Student: The target is the bacterial ribosomal silencing factor RsfS: MSKTVLKNLDLIAQTIYDKKGFNILALDVRDFSTMTDFYVIAEGNIDRHVKSIAKTIEEVMTLGGDELLHIEGIKAPDWLVMDYGEIIIHLFIPELRERYALEQLWQQAKIVDLHINVKEN

The starting minibinder is: NDPVEEFLEFLKPSPYNSLFMVRLKIEIVRYMLMVLDQRGDPAFDDLTADAEEFLAELQAQEAEKAQ

Backbone model:
Amino acid sequence: MSKTVLKNLDLIAQTIYDKKGFNILALDVRDFSTMTDFYVIAEGNIDRHVKSIAKTIEEVMTLGGDELLHIEGIKAPDWLVMDYGEIIIHLFIPELRERYALEQLWQQAKIVDLHINVKEN
Amino acid sequence: NDPVEEFLEFLKPSPYNSLFMVRLKIEIVRYMLMVLDQRGDPAFDDLTADAEEFLAELQAQEAEKAQ
Repeated sequence: MSKTVLKNLDLIAQTIYDKKGFNILALDVRDFSTMTDFYVIAEGNIDRHVKSIAKTIEEVMTLGGDELLHIEGIKAPDWLVMDYGEIIIHLFIPELRERYALEQLWQQAKIVDLHINVKEN
Repeated sequence: NDPVEEFLEFLKPSPYNSLFMVRLKIEIVRYMLMVLDQRGDPAFDDLTADAEEFLAELQAQEAEKAQ
């Protein structure tokens, strides 16, 4: 597995955390998906918050040289999807994620350990 | 409620119908069918049939959009 993909998972997770996104999860879906290798799943509070997280992810990833291939859900971002090829990011509003129980649905996927710097105090 | 049933009910009316999203939905529904098959419980036969019908609809959309 490429060290670049692992760094990008951590970078995406750190970006979401810094923007006050929450319930951040990375899943290894290589056994189940032909479209990607990993999902990153997280929540924002409301539609404008999800849009803000997505915009910041795009800015950070572009600076790192990674091209956004597809993005869906901008107009009504109750489910916003960003495709970076080896990583697909799913951003939800909390009501929708709890309703769908994605962690329970994807129980057979391996959880990827994320390395996020958490602010002290 | 059951997480497969809840997410299927979210996916069916979803307006995101680009070729990319149709393909993503197909893979999610295929995963759901695998989960239901592993349960092996006839109580979920109706849910399985509903997911199979939706999968067929998505596959038709994929074929049309890929032209």

Tutor: All structures and binding changes here are computed predictions, not laboratory measurements.

Student: What does E6R+E27D+Q38E+A43E do to the binder?

Tutor: This mutant scores above the start and becomes the incumbent, the design that further edits build on. Binder Asp27 keeps glutamate's hydrogen bonds to target Ser33 and Thr34 with a shorter, less flexible side chain. Arg6 adds a bond to the backbone of target Arg99, Glu38 retains the one to target Gln108, and position 43 still makes no lasting contact. No single edit can take the credit.

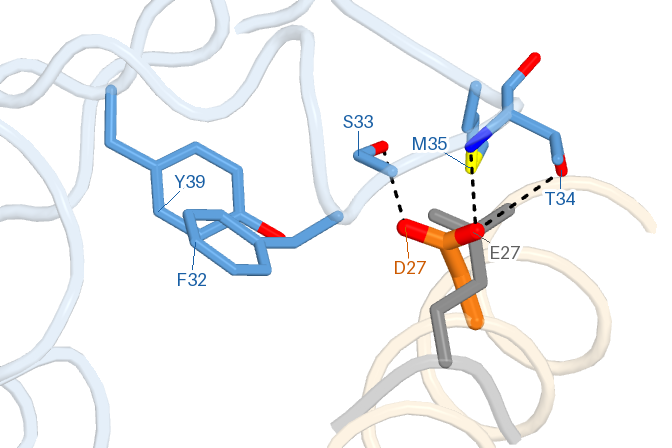
E27D beside target Ser33, Thr34 and Met35, with the old side chain gray, the new one orange and target residues blue. Throughout, dashed lines are the polar contacts of just the one model drawn; a bond that most other predictions lack is treated as absent in the text.

Student: How about R6P+F7A in the first helix?

Tutor: It is predicted to be beneficial, and both edits carry forward. Pro6 gives up the bond to target Arg99, and Ala7 touches only target Tyr100, where phenylalanine also reached Leu102 and Leu105. However, binder Phe10 now meets target Arg99, and binder Leu11 meets target Tyr100. Removing bulk may let the helix settle differently.

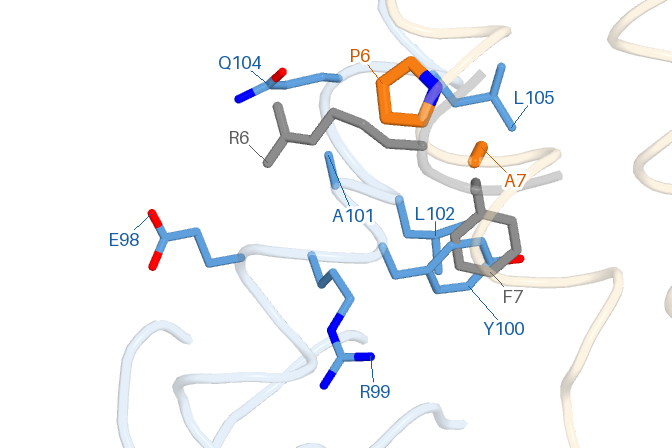
R6P and F7A near target Arg99, Tyr100, Leu102 and Leu105.

Student: And V4I+F10L?

Tutor: That scores below the incumbent. Binder Phe10 lies against target Trp79, Phe92, Leu96, Arg99 and Tyr100, of which leucine keeps only Tyr100. Ile4 loses valine's faint contact with target Leu105. The thinner packing may explain the drop in this mutant, without showing that leucine can never fit.

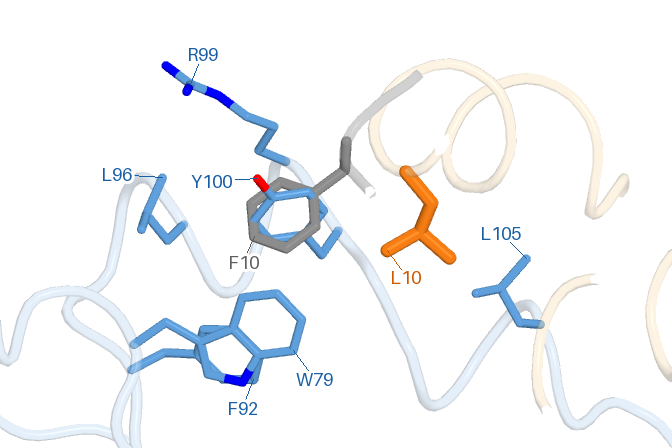
F10L among target Trp79, Phe92, Leu96 and Tyr100.

Student: What happens with P6R+A51L?

Tutor: It is predicted to be neutral, so the incumbent stays. Where proline grazed target Arg99, Arg6 bonds to the backbone of target Glu98, but binder Pro3, Ala7 and Phe10 each lose a contact, perhaps offsetting the gain. Position 51, in the binder's third helix, stays out of the interface.

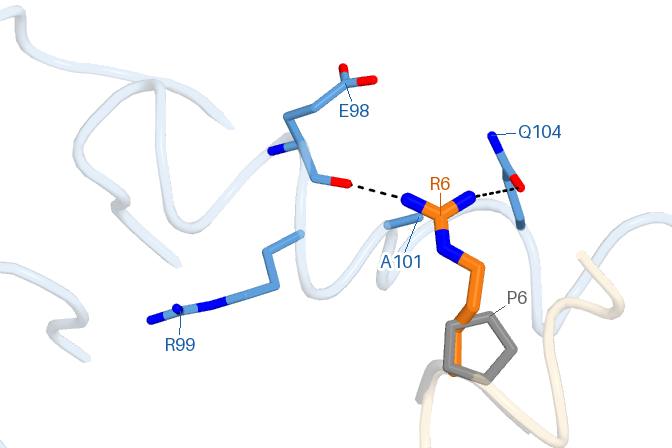
P6R beside target Glu98 and Arg99.

Student: What about F10Y+Y16R+L24P+E38K?

Tutor: This mutant scores far below the incumbent and cannot be placed reliably on the target, so its contacts are unknown. Previously, binder Phe10 and Tyr16 both touched target Trp79, Leu24 met target Met35, and Glu38 bonded to target Gln108. Proline inside the second helix is a plausible cause, since it breaks backbone hydrogen bonding, but any of the edits could contribute.

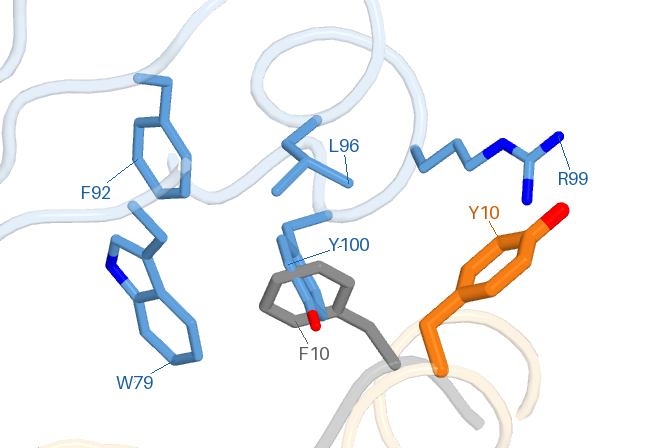
F10Y with target Trp79, Phe92 and Tyr100.

Student: And F10Y+M32L?

Tutor: It is predicted to weaken binding greatly. Leu32 touches target Leu105 just as methionine did, whereas Tyr10 keeps target Trp79 and Tyr100 but loses Phe92, Leu96 and Arg99. The added hydroxyl may suit this largely nonpolar patch poorly, although M32L could share the blame.

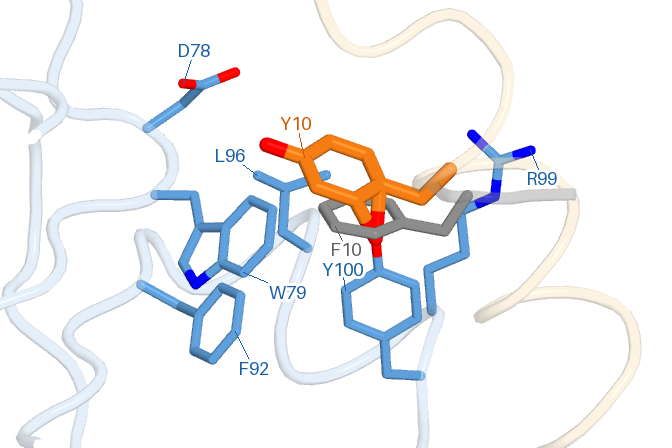
F10Y near target Asp78, Trp79, Phe92 and Tyr100.

Student: How does V4I+P6R fare?

Tutor: It scores about level with the incumbent and is not kept. Ile4, like valine, only brushes target Leu105. Arg6 bonds to target Gln104 and the backbones of Glu98 and Arg99, which proline did not. Such bonds may gain little because water serves exposed polar groups about as well.

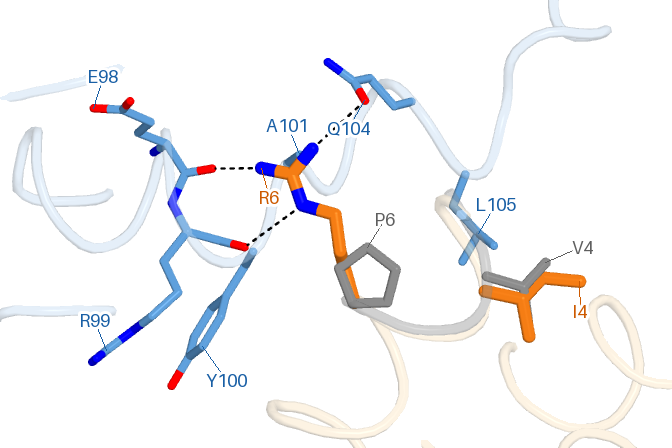
V4I and P6R near target Glu98, Arg99, Gln104 and Leu105.

Student: What comes of F20M+Y31F+V35R+E38D?

Tutor: It is predicted to be strongly deleterious, with no dependable bound arrangement to inspect. Binder Phe20 had rested against target Met35, His70, Val81 and Ile88, among others, and Tyr31 had bonded to the backbone of target Leu105. Methionine lacks the ring and phenylalanine the hydroxyl, so either loss could matter. So could the binder's bulkier Arg35 and shorter Asp38, at positions that faced target Gln108.

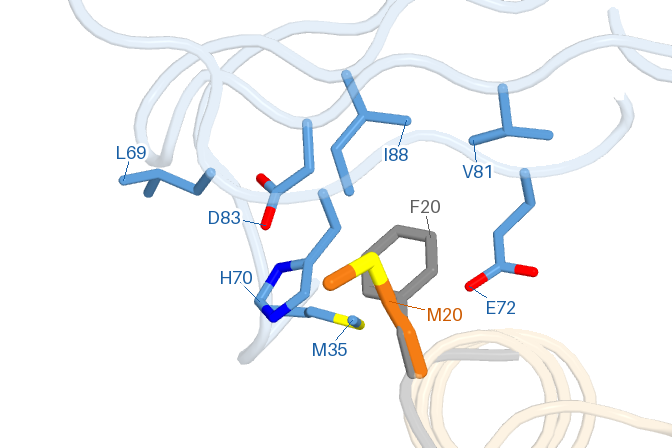
F20M laid onto the earlier design's pose, among target Met35, His70, Val81 and Ile88.

Student: And A7F+N17D+D27E+E38Q?

Tutor: That mutant scores far below the incumbent. Phe7 regains target Leu102 and Leu105, but binder Phe10 loses target Leu96 and Arg99. Glu27 trades the bond to target Thr34's side chain for one to Tyr39, Gln38 hardly reaches target Gln108, and position 17 remains without a steady partner. The cause cannot be assigned to one edit.

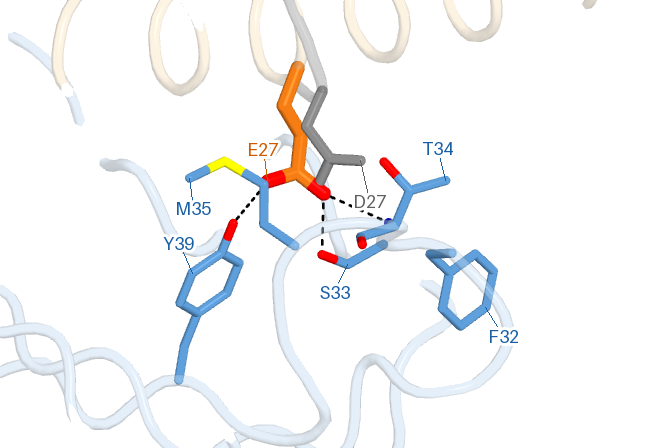
D27E beside target Ser33, Thr34 and Tyr39.

Student: What about V4I+D27E?

Tutor: Binding is predicted to weaken sharply. Ile4 drifts off target Leu105, but V4I was tolerated alongside P6R, so suspicion falls on Glu27. It keeps aspartate's bonds to target Ser33 and Thr34, yet binder Phe10 again loses target Leu96 and Arg99. Making the same bonds with a longer side chain may shift the binder.

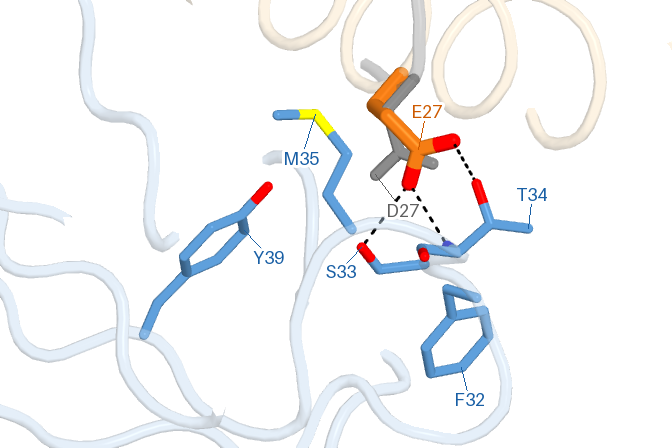
D27E with target Ser33, Thr34 and Met35.

Student: And P6Y+D27E?

Tutor: This also scores far below the incumbent. Tyr6 leans on target Tyr100, where proline skimmed Arg99, and Glu27 holds the same hydrogen bonds, while binder Phe10 loses target Arg99. Large drops with different partner edits support the inference that length matters at binder position 27.

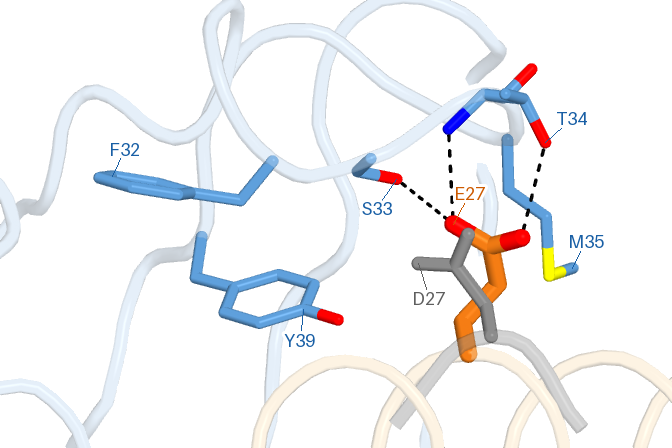
D27E against target Phe32, Ser33, Thr34 and Met35.

Student: What does I28F+Y31I do?

Tutor: It is predicted to be deleterious. Phe28 turns isoleucine's glancing contacts into packing against target Tyr39, His90, Leu102 and Trp106. Ile31 still touches target Phe32, Leu105 and Trp106, but cannot make tyrosine's bond to the Leu105 backbone. That loss may outweigh the added packing, or the new ring may crowd the interface.

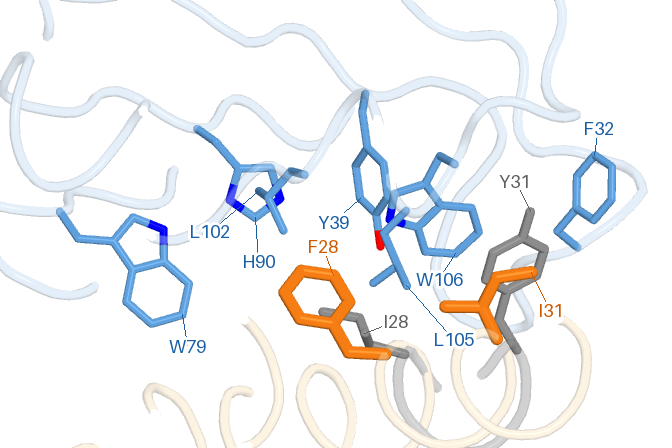
I28F and Y31I among target Phe32, Tyr39, His90, Leu105 and Trp106.

Student: How about D27Y+I28F?

Tutor: A large weakening of binding is predicted. Tyr27 lies against target Phe32, Ser33, Met35 and Tyr39 but makes none of aspartate's hydrogen bonds, while Phe28 reaches target His90 and Trp106. The target loop's hydroxyls and backbone probably prefer a compact carboxylate, though Phe28 may add to the cost.

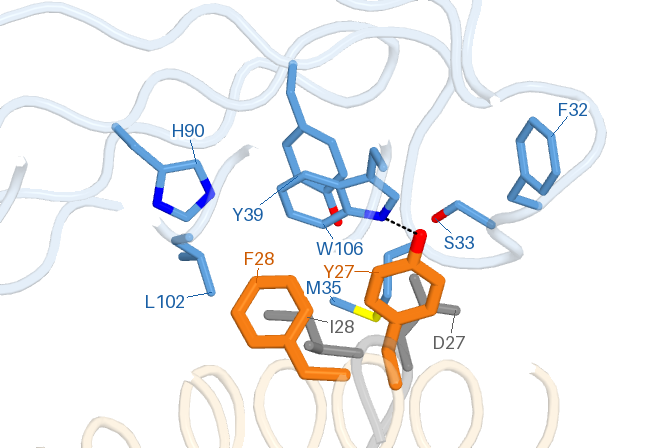
D27Y and I28F near target Ser33, Met35, Tyr39, His90 and Trp106.

Student: And P13S+A60E?

Tutor: This mutant is predicted to strengthen binding and becomes the incumbent. Ser13 just grazes target Tyr100, where proline had no steady contact, and position 60 stays off the interface. Binder Glu9, Ser14 and Ile28 gain target Tyr100, Trp79 and Trp106 respectively, while some first-helix contacts go. Replacing proline may relax that helix's end, but the contacts give no clear explanation.

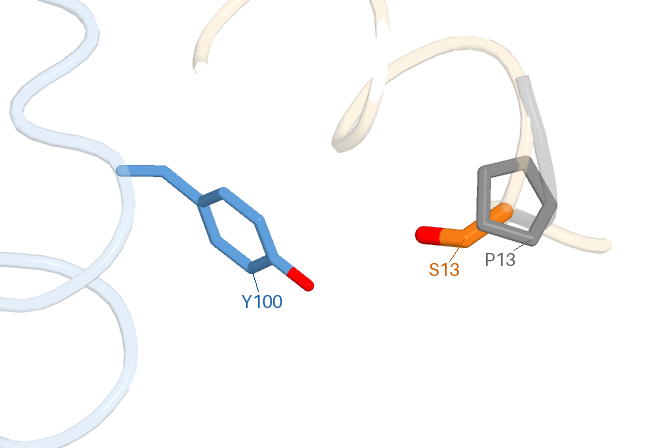
P13S near target Tyr100.

Student: What happens with F10M+D27M?

Tutor: It scores far below the new incumbent. Met10 keeps phenylalanine's contacts with target Trp79, Phe92 and Tyr100 and adds Leu102. Met27 merely touches target Ser33, with the hydrogen bonds to Ser33 and Thr34 gone, which makes losing aspartate the likelier cause.

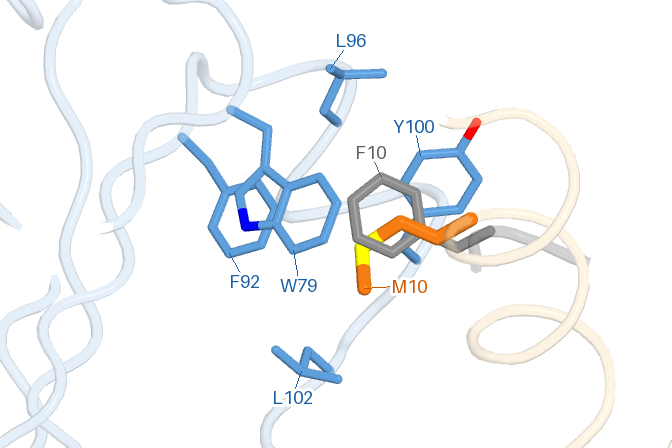
F10M among target Trp79, Phe92, Tyr100 and Leu102.

Student: What about F10L+I28L?

Tutor: The pair is predicted to be neutral, and the incumbent stands. Leu28 meets target Trp106 as isoleucine did, and Leu10 retains target Trp79, Phe92 and Tyr100. In V4I+F10L it kept only Tyr100, so leucine seems adequate when the surrounding binder lets it reach this aromatic patch.

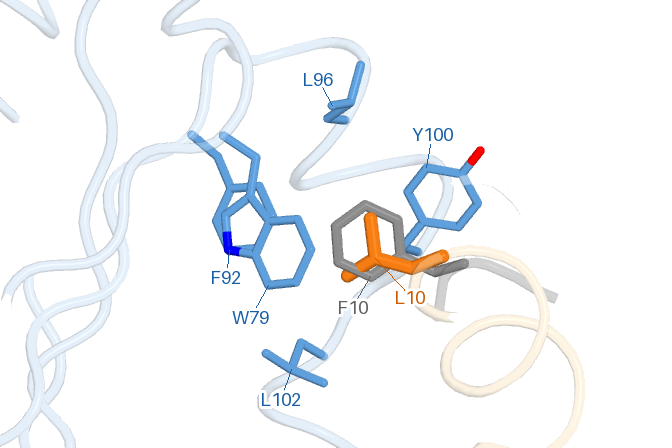
F10L beside target Trp79, Phe92 and Tyr100.

Student: And S18K+F20Y?

Tutor: That is predicted to be strongly deleterious. Lys18 loses serine's hydrogen bond to target Glu72 and scarcely contacts it, despite their opposite charges. Tyr20 gains a bond to target Asp83 but loses phenylalanine's contact with target Ile88. Lysine may be too long, or the hydroxyl may displace the ring; the two effects cannot be separated.

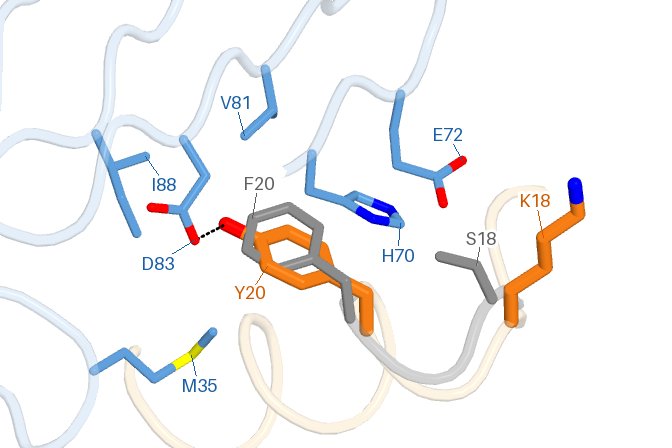
S18K and F20Y near target His70, Glu72, Asp83 and Ile88.

Student: Which design is best overall?

Tutor: The incumbent reached with P13S+A60E. It carries E6P+F7A+P13S+E27D+Q38E+A43E+A60E relative to the start, scores far above it, and has a confidently predicted interface.

Its sequence is: NDPVEPALEFLKSSPYNSLFMVRLKIDIVRYMLMVLDERGDPEFDDLTADAEEFLAELQEQEAEKAQ

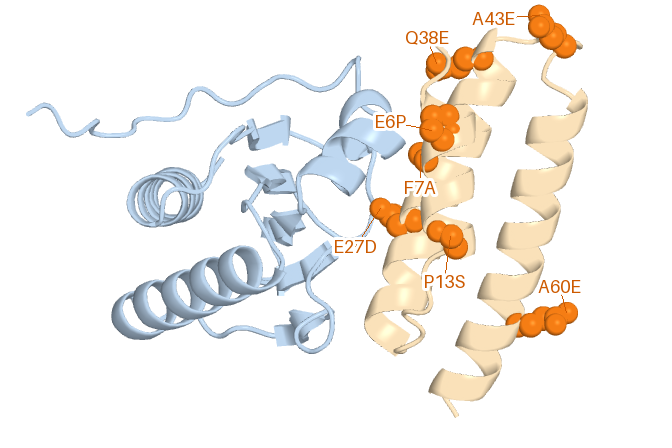
The whole final complex, with the target pale blue, the binder pale orange and side chains that differ from the start as orange spheres.

Student: So what does this target want from a binder?

Tutor: The predictions most consistently favor aspartate at binder position 27, a short acid bonding to target Ser33 and Thr34. Every mutant replacing it with glutamate, tyrosine or methionine scores far lower, though each carries other edits.

They also favor nonpolar side chains on the hydrophobic patches: binder Phe10, or leucine in some settings, against target Trp79, Phe92 and Tyr100; Phe20 against target Met35, Val81 and Ile88; and isoleucine or leucine at 28 against target Trp106. The best design keeps binder Tyr31 bonded to the backbone of target Leu105, Ser18 to target Glu72, and Tyr16 to the backbone of target Trp79. In the binder's first helix, the compact Pro6 and Ala7 are favored as a pair, and Ser13 together with Glu60 in the third.

On the evidence of combined edits, the predictions argue against tyrosine at binder position 10 or 20, lysine at 18, phenylalanine at 28 and proline within the second helix. Extra hydrogen bonds from position 6 bring no predicted gain over proline, so added contacts alone are a poor guide here.